# Shaping a nanobody against a HEPN domain protein

The starting design is a nanobody that sits against a largely helical face of its target, a HEPN domain-containing protein from Coriobacteriia. All structures and binding outcomes here are computed, and none comes from an experiment.

Target sequence: MAKEYRGLLYAASVDVDTIDALASLGIAKYAESIGYHAQQAAEKLVKAVFEENGEAFPFTHNIASLLNRAQELNLLDFSEECLEQAAYLSSLISLTRYADAPDFQEGEALDAIRAFAVIARMVDANGYESILPTWVEHESYNLG

Starting nanobody: EVQLVESGGGLVQAGGSLRLSCVASGITISDDILAWYRQPPGNERDWVATIVLRVTRYADSVKGRFTVSRDNAKNTLYLQMNSLEPEDTATYYCWDYDSGIWGQGTLVTVSS

Computed backbone of the complex, before any changes:
């Protein structure tokens, strides 16, 4: 491994490794689990930013809310697109935790992976340690 | 005290339209994960739609007919229901994931 992660970054890296493993077994077959882990990875990555700055992170799974709070605290700067990707990932929590899940297809799982990558690149661009995707997005996920 | 209050339910003919409202008090809902659920008579509560900021998701049974939206200035969540069918008959509930609060429900009856 090129880096040794600690705390929330380590936990996020486990979610990313899980996405890679599930995708190798079949994105469509494991689509809901891939979406779940993409949401979890992004949430933990953003919460790690709060920790690095000595700030308590909000007690929520809502990544869009976490980003807005981080912006209020001047911890992160991000585009409207990044915020919309966080909103997309946050929308997955309501489906997996409290309701009968609708059909969650390969396309939604791919969107979740891409949304995580947008957030991870934003965290890196803000100067924080991040978990940049190691998979080749066009080789593995765009061949469909 | 955090409270969600639905309104706008009623009796409507098949093919008709209704707009439901869910007014929040005691919280600001601007970036909350918000959803509509419905409970048909004698059945379990089913997911209808979710909104986070401008991102929306819908159950397959309502796609293209229902639109969820929010007005942050009024602290209100909406559900616009078009092309209503008798199987849309249910009590509709709004739900705020972030607070864990459900509304009391509003009854929608669609007659043939």
């Amino acid at each position: 491994m090129a880096k040794e992660y600690r705390g929330l970054l380590y936990a996020a890296s486990v979610d990313v490794d899980t996405i890679d493993a599930l995708a190798s077994l079949g994105i469509a077959k494991y689509a809901e689990s891939i979406g779940y882990h993409a949401q979890q990875a992004a949430e933990k990555l953003v919460k790690a930013v709060f920790e690095e700055n000595g700030e308590a992170f909000p007690f929520t799974h809502n990544i869009a809310s976490l980003l807005n709070r981080a912006q209020e605290l001047n911890l992160l700067d991000f585009s409207e697109e990044c915020l919309e990707q966080a909103a997309y990932l946050s929308s997955l929590i309501s489906l997996t935790r409290y309701a009968d899940a609708p059909d969650f297809q390969e396309g939604e799982a791919l969107d979740a992976i891409r949304a995580f990558a947008v957030i991870a690149r934003m965290v890196d661009a803000n100067g924080y340690e991040s978990i940049l995707p190691t998979w080749v997005e066009h080789e593995s996920y765009n061949l469909g | 005290e955090v409270q969600l209050v639905e309104s706008g339910g009623g009796l409507v003919q098949a093919g008709g339209s209704l707009r439901l409202s869910c007014v929040a008090s005691g919280i600001t809902i601007s970036d909350d994960i918000l959803a509509w659920y419905r409970q048909p008579p004698g059945n379990e509560r089913d997911w209808v739609a979710t909104i986070v900021l401008r991102v929306t998701r819908y159950a397959d049974s309502v796609k293209g007919r229902f639109t969820v939206s929010r007005d942050n200035a009024k602290n209100t969540l909406y559900l616009q229901m078009n092309s209503l069918e008798p199987e849309d008959t249910a009590t509709y509930y709004c739900w705020d994931y972030d607070s864990g609060i459900w509304g009391q429900g509003t009854l929608v009856t669609v007659s043939s």

Residues are numbered sequentially along each chain, not by an antibody scheme. The binder's CDR2 loop lies along a target helix, with V52 against target A87, S90 and S91, and R54 forming salt bridges to target E80 and E84. CDR1 and CDR3 meet the target loop around H61 and N62, while binder W95 rests on target S94 and Y98.

Each mutant is compared with the baseline, the best design so far. Mutations are always in the binder.

## I33L + R54K

What do two conservative swaps do? Predicted binding is essentially unchanged, and the baseline stays. Binder L33 trades target N62 for I93 while still touching S90, and K54 keeps the salt bridge to target E80 but not E84. The E84 bridge may therefore be dispensable.

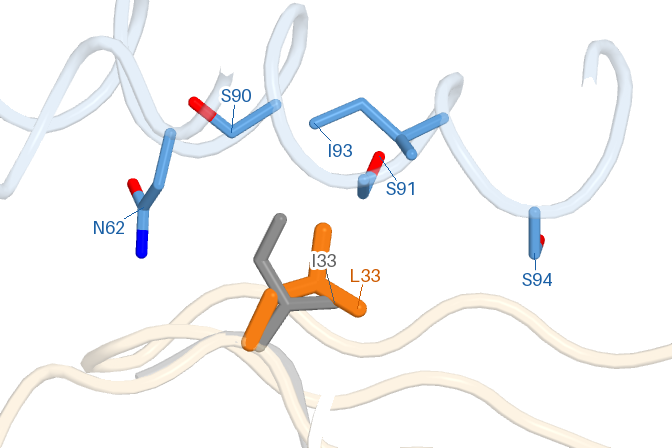
I33L near target N62, S90 and I93, with the old side chain gray, the new one orange and target residues blue. These views use one predicted model apiece and draw its polar contacts as dashes; the text follows the consensus of the predictions, so the two can differ.

## D31N + T50S

What follows from removing a charge and a methyl group? Predicted binding is reduced, so neither mutation is kept. Binder N31 retains the backbone hydrogen bond to target N62 but loses S65 and N68. Binder S50 still hydrogen-bonds to target S94 but, lacking threonine's methyl, no longer rests on S91. Either loss could matter.

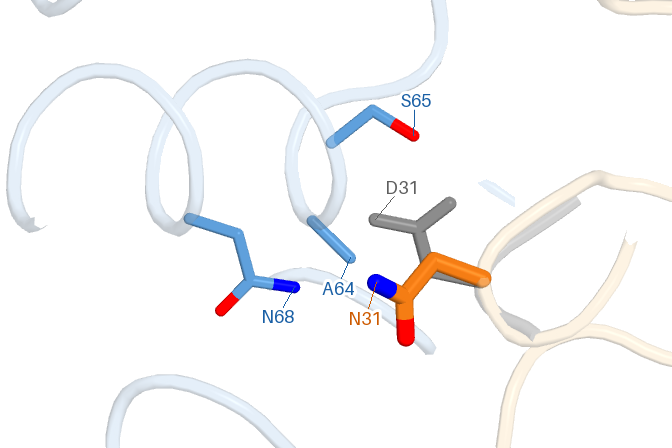
D31N beside target S65 and N68.

## R54Y + R57T + Y97Q

How does the design fare when two arginines and a tyrosine are replaced? The calculation disfavors it, and the baseline stands. Binder Y54 makes hydrogen bonds to target E80 and E84 in place of salt bridges. The short T57 only grazes the helix where arginine lay across target S91, L92 and L95, and Q97 loosens contact with target H61 and I93. Thinner packing is a plausible cause.

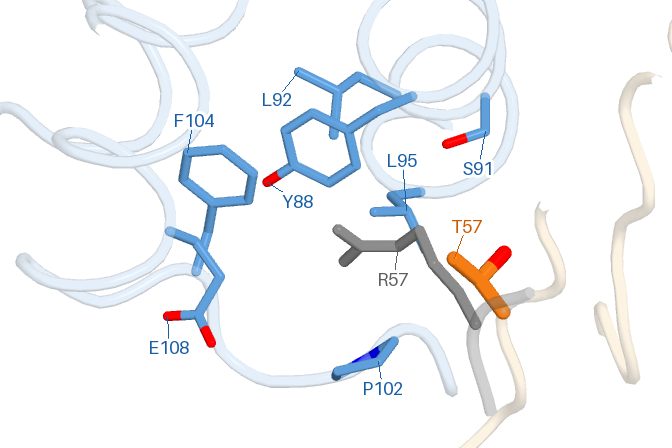
R57T facing target S91, L92 and L95.

## L53S + R54K + Y97F

What happens when three side chains get smaller? Predicted binding is improved, and this mutant becomes the baseline. Binder F97, without the tyrosine hydroxyl, sits against target I93 and S94. Next door, binder D98 now meets target T60 and hydrogen-bonds to the backbone of H61. This closer fit to the loop may outweigh the packing and salt bridges given up at binder positions 53 and 54.

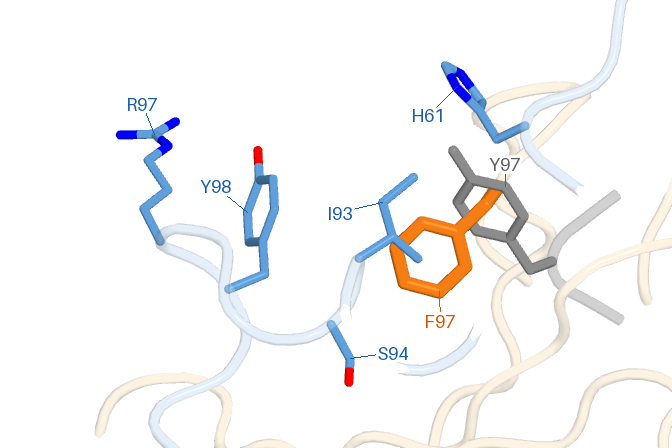
Y97F among target H61, I93 and S94.

## D31F + V52L + R57K + A59V

What comes of adding hydrophobic bulk and swapping arginine for lysine? The result is a large predicted loss, and the mutant is dropped. It has no reliable modelled placement, so only the old contacts offer clues. Leucine may crowd the spot where V52 met target N62, S90 and S91, and lysine may not reproduce arginine's hydrogen bonds to target S91 and S94.

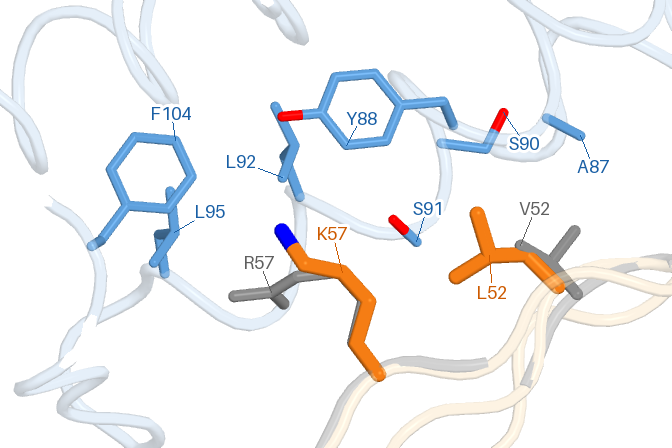
V52L + R57K laid onto the baseline's pose, near target S90, S91 and L92.

## D31H + T50P + D98Y

How are three ring-bearing residues received? They are strongly disfavored by the calculation and discarded, with the binding pose left uncertain. Tyrosine removes the carboxylate that bonded to target T60 and the H61 backbone. Proline removes the hydroxyl that bonded to target S94, and may also distort the binder's strand.

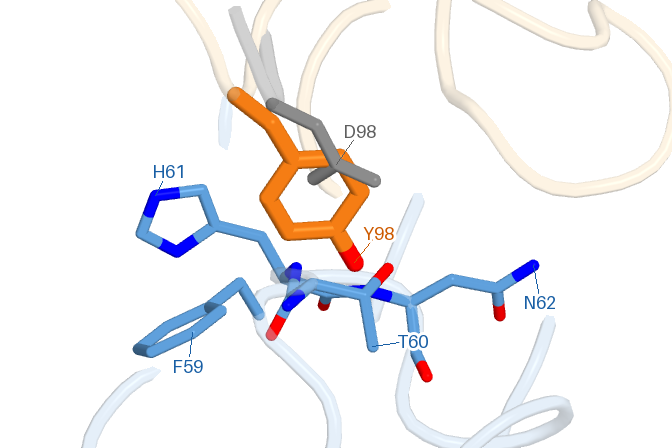
D98Y superimposed on the baseline's pose, beside target T60 and H61.

## D31G + V55I + F97G + G100D

What if CDR3 loses a ring and gains an acid, alongside two other swaps? This mutant is predicted to bind more tightly, and all four mutations carry forward. Where glycine made no lasting contact, binder D100 forms a salt bridge with target R97 and a hydrogen bond with target Y98. These may more than repay the packing lost with F97, though no mutation is tested alone. Binder I55 covers target A87 and Y88 as valine did, and G31 bonds through its backbone to target N62 and now S65.

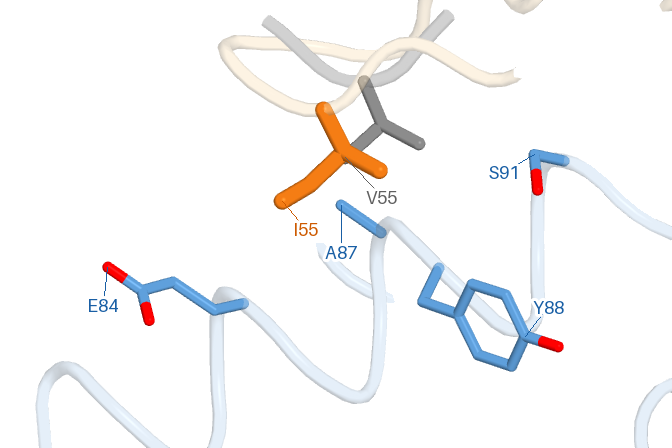
V55I against target A87 and Y88.

## V52I + R57D + A59N

How does a reworked CDR2 with a reversed charge perform? It is predicted to destabilize the complex greatly, so the baseline holds. Binder R57 lay against target Y88 and L92 and bonded to the S91 backbone, whereas D57 makes no stable contact. Aspartate is probably too short, and it cannot donate that hydrogen bond. Binder I52 also loses target S90, and N59 stays clear of the target.

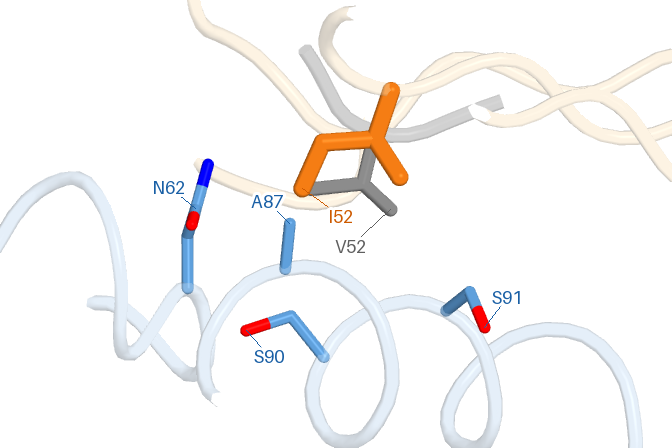
V52I beside target A87, S90 and S91.

## G31L + D32S

What do two neighboring changes in CDR1 bring? They bring a predicted gain and form the new baseline. Binder L31 keeps the backbone bond to target N62 but not S65, and S32 brushes target N62. Binder D98 regains its bond to the target H61 backbone. That bond may help, but the small contact changes in CDR1 do not explain the gain.

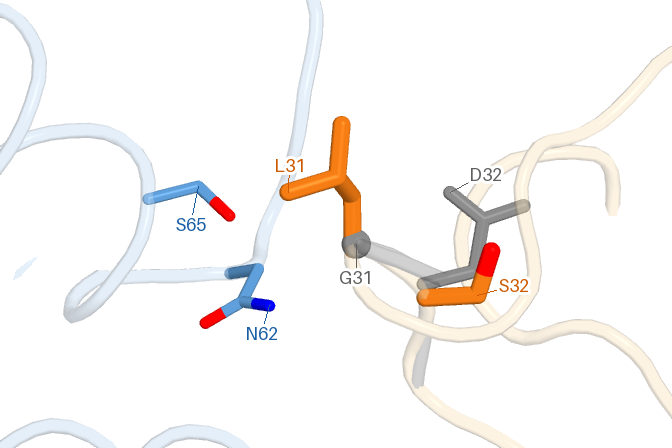
G31L + D32S near target N62 and S65.

## S32R + V52N + R57Y + D100L

What if side-chain chemistry changes in all three loops? Predicted binding is sharply reduced, and nothing is kept. No dependable pose emerges. Leucine cannot replace D100's salt bridge to target R97, asparagine puts a polar group where V52 fitted against target A87, and tyrosine may miss R57's bond to the target S91 backbone.

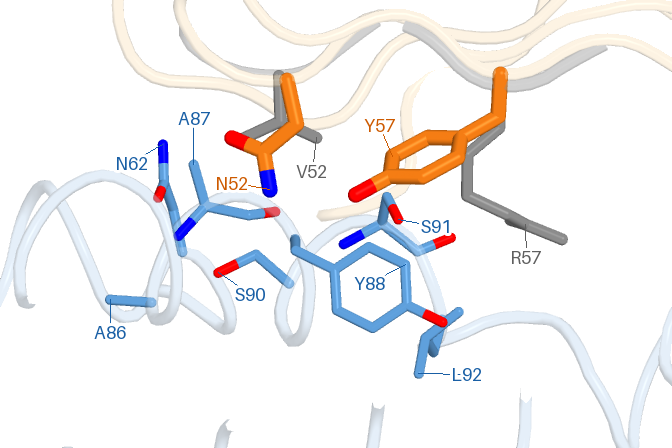
R57Y + V52N overlaid on the baseline's pose, near target A87, Y88, S91 and L92.

## L31K + W95I + D98S + D100L

How does CDR3 do without its tryptophan and two aspartates, with lysine added in CDR1? The mutant is predicted to bind far more weakly and is set aside. Its placement is unresolved. Isoleucine probably cannot span target I93, S94 and Y98 as W95 did, and the acids that engaged target T60, H61 and R97 are gone.

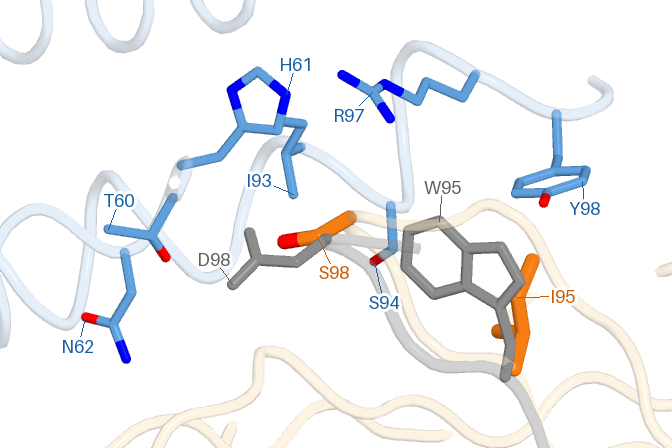
D98S + W95I with target T60, H61, I93 and Y98.

## S53K + G97P + D98V

What is the effect of lysine in CDR2 with proline and valine in CDR3? The predicted loss is large, leaving the baseline in place. With no trustworthy pose, the cause is open. Valine cannot make D98's side-chain hydrogen bonds to target T60 and H61, and proline may forbid a loop shape that glycine allowed.

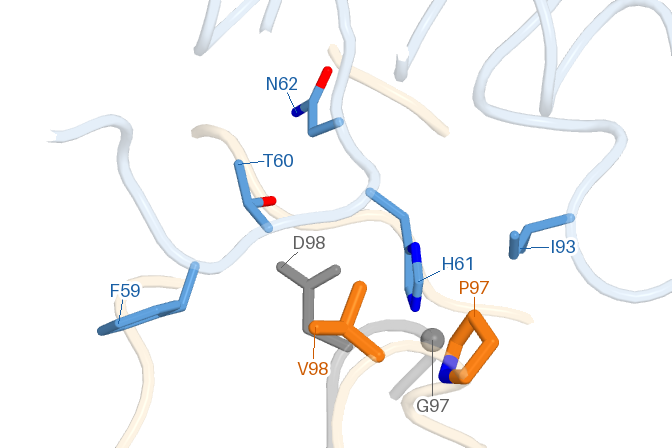
D98V + G97P placed on the baseline's pose, by target T60, H61 and I93.

## L31H + G97Y + D98N

What happens when tyrosine returns beside a neutral amide, with histidine in CDR1? The calculation strongly disfavors the combination, and it is not adopted. The contacts explain this poorly: binder Y97 gains packing with target H61, I93 and R97, N98 keeps aspartate's hydrogen bonds, and H31 keeps its backbone bond. The cost may lie in the missing charge or elsewhere, as binder R57 loses its bond to target S91 and W95 leaves target I93.

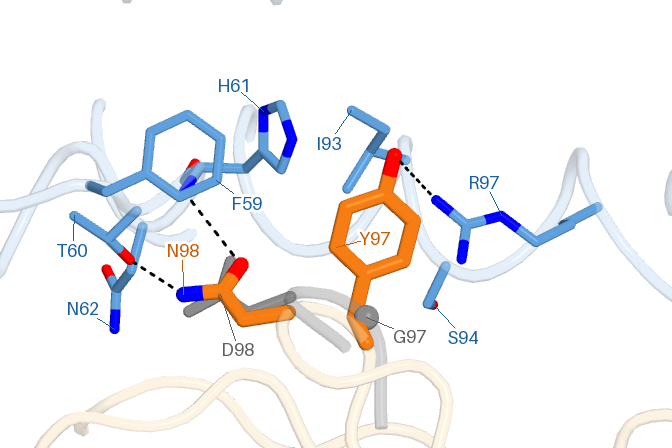
D98N + G97Y among target T60, H61, I93 and R97.

## L31F + R57E + D100A

What if CDR1 gains a ring, CDR2 gains an acid and CDR3 loses one? Predicted binding is greatly reduced, and the mutant is left behind. Its pose cannot be assigned with confidence. Alanine cannot pair with target R97, and glutamate cannot donate arginine's hydrogen bond to the target S91 backbone, so both are suspects.

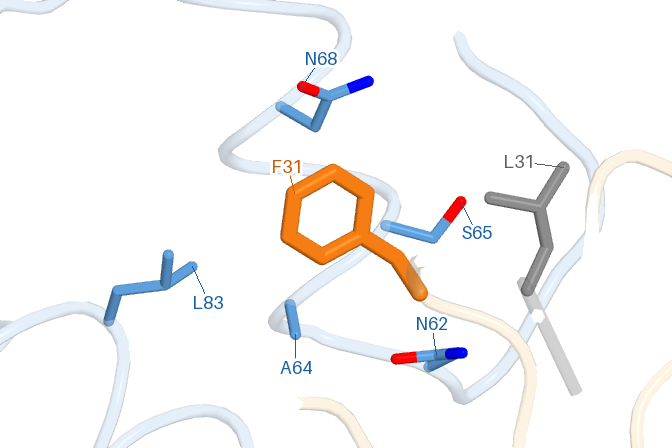
L31F near target N62, S65 and N68.

## A59G + G97S + D100V

How do these swaps among small residues turn out? They are predicted to destabilize the complex severely, and the baseline remains. Binder positions 59 and 97 have little contact before or after. V100, however, loses aspartate's links to target R97 and Y98, making it the likeliest cause. Hydrogen bonds from binder R57 to target S91 and from binder D60 to target D103 also disappear.

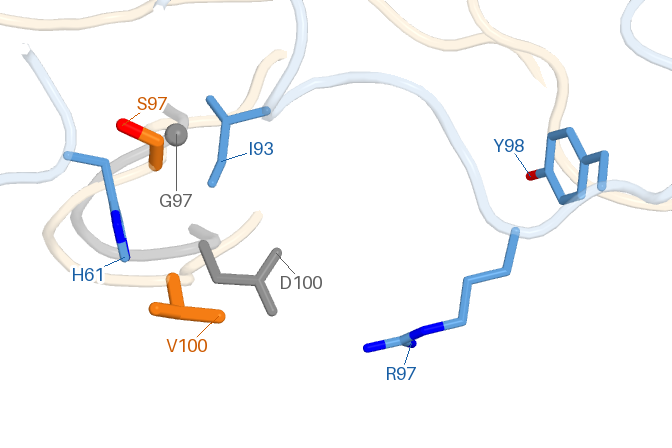
D100V + G97S beside target H61, R97 and Y98.

## S32H + S53I

What does enlarging two serines do? It produces a large predicted loss, so both serines stay. Binder I53 adds packing against target L83 and A87, while H32 only skims the target. Meanwhile binder R57 leaves target Y88 and the S91 backbone for a salt bridge with target E108, and I33 loses target H61. The new contacts may come at the expense of more useful ones.

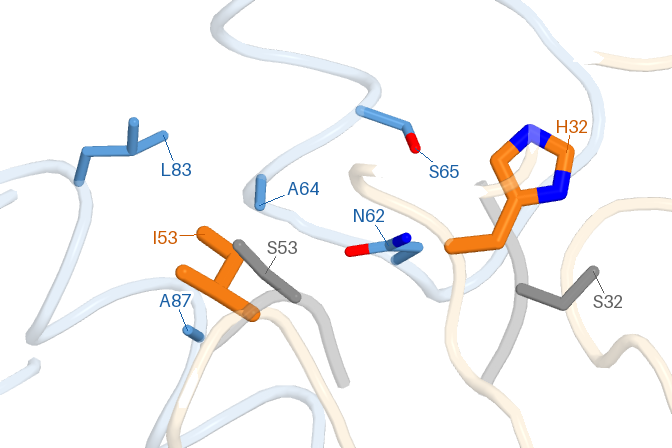
S53I + S32H near target N62, S65, L83 and A87.

## D31L + D32S + L53S + R54K + V55I + Y97G + G100D

The best design overall is the baseline reached with G31L + D32S. It is predicted to bind far more tightly than the start, with a confidently modelled interface.

Final nanobody: EVQLVESGGGLVQAGGSLRLSCVASGITISLSILAWYRQPPGNERDWVATIVSKITRYADSVKGRFTVSRDNAKNTLYLQMNSLEPEDTATYYCWDGDSDIWGQGTLVTVSS

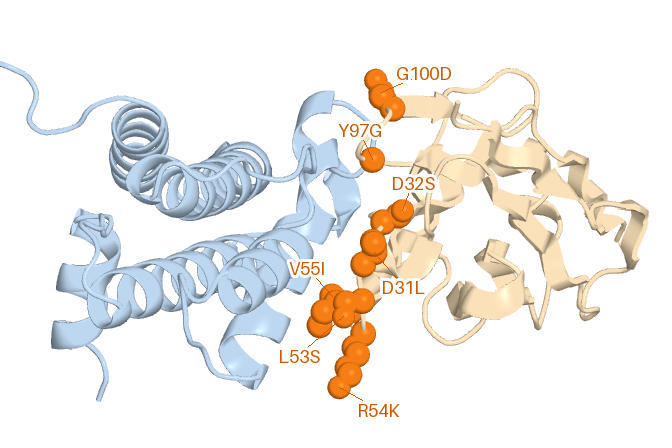
The whole final complex, with the target pale blue, the binder pale orange and side chains that differ from the start as orange spheres.

## What the predictions favor

Mutations always came in groups, so preferences at single positions are inferences. In CDR3, the predictions favor aspartate at binder 98 for target T60 and H61, and aspartate at binder 100 for target R97 and Y98. Binder W95 supplies a broad aromatic surface over target I93, S94 and Y98, while binder 97 can do without a side chain.

Along the target helix from A87 to L92, they favor compact binder residues T50, V52 and I55, together with R57, which can both pack and donate a hydrogen bond to the target backbone. In CDR1, hydrophobic I33 provides packing, while position 31 holds target N62 through its backbone and accepts several side chains.

Every mutant that replaces binder T50, V52, R57, W95, D98 or D100 is disfavored. The calculations argue especially against an acid at binder 57 or the removal of either interface aspartate in CDR3. They also disfavor enlarging S32 and S53 together, a reminder that added contacts need not mean tighter predicted binding.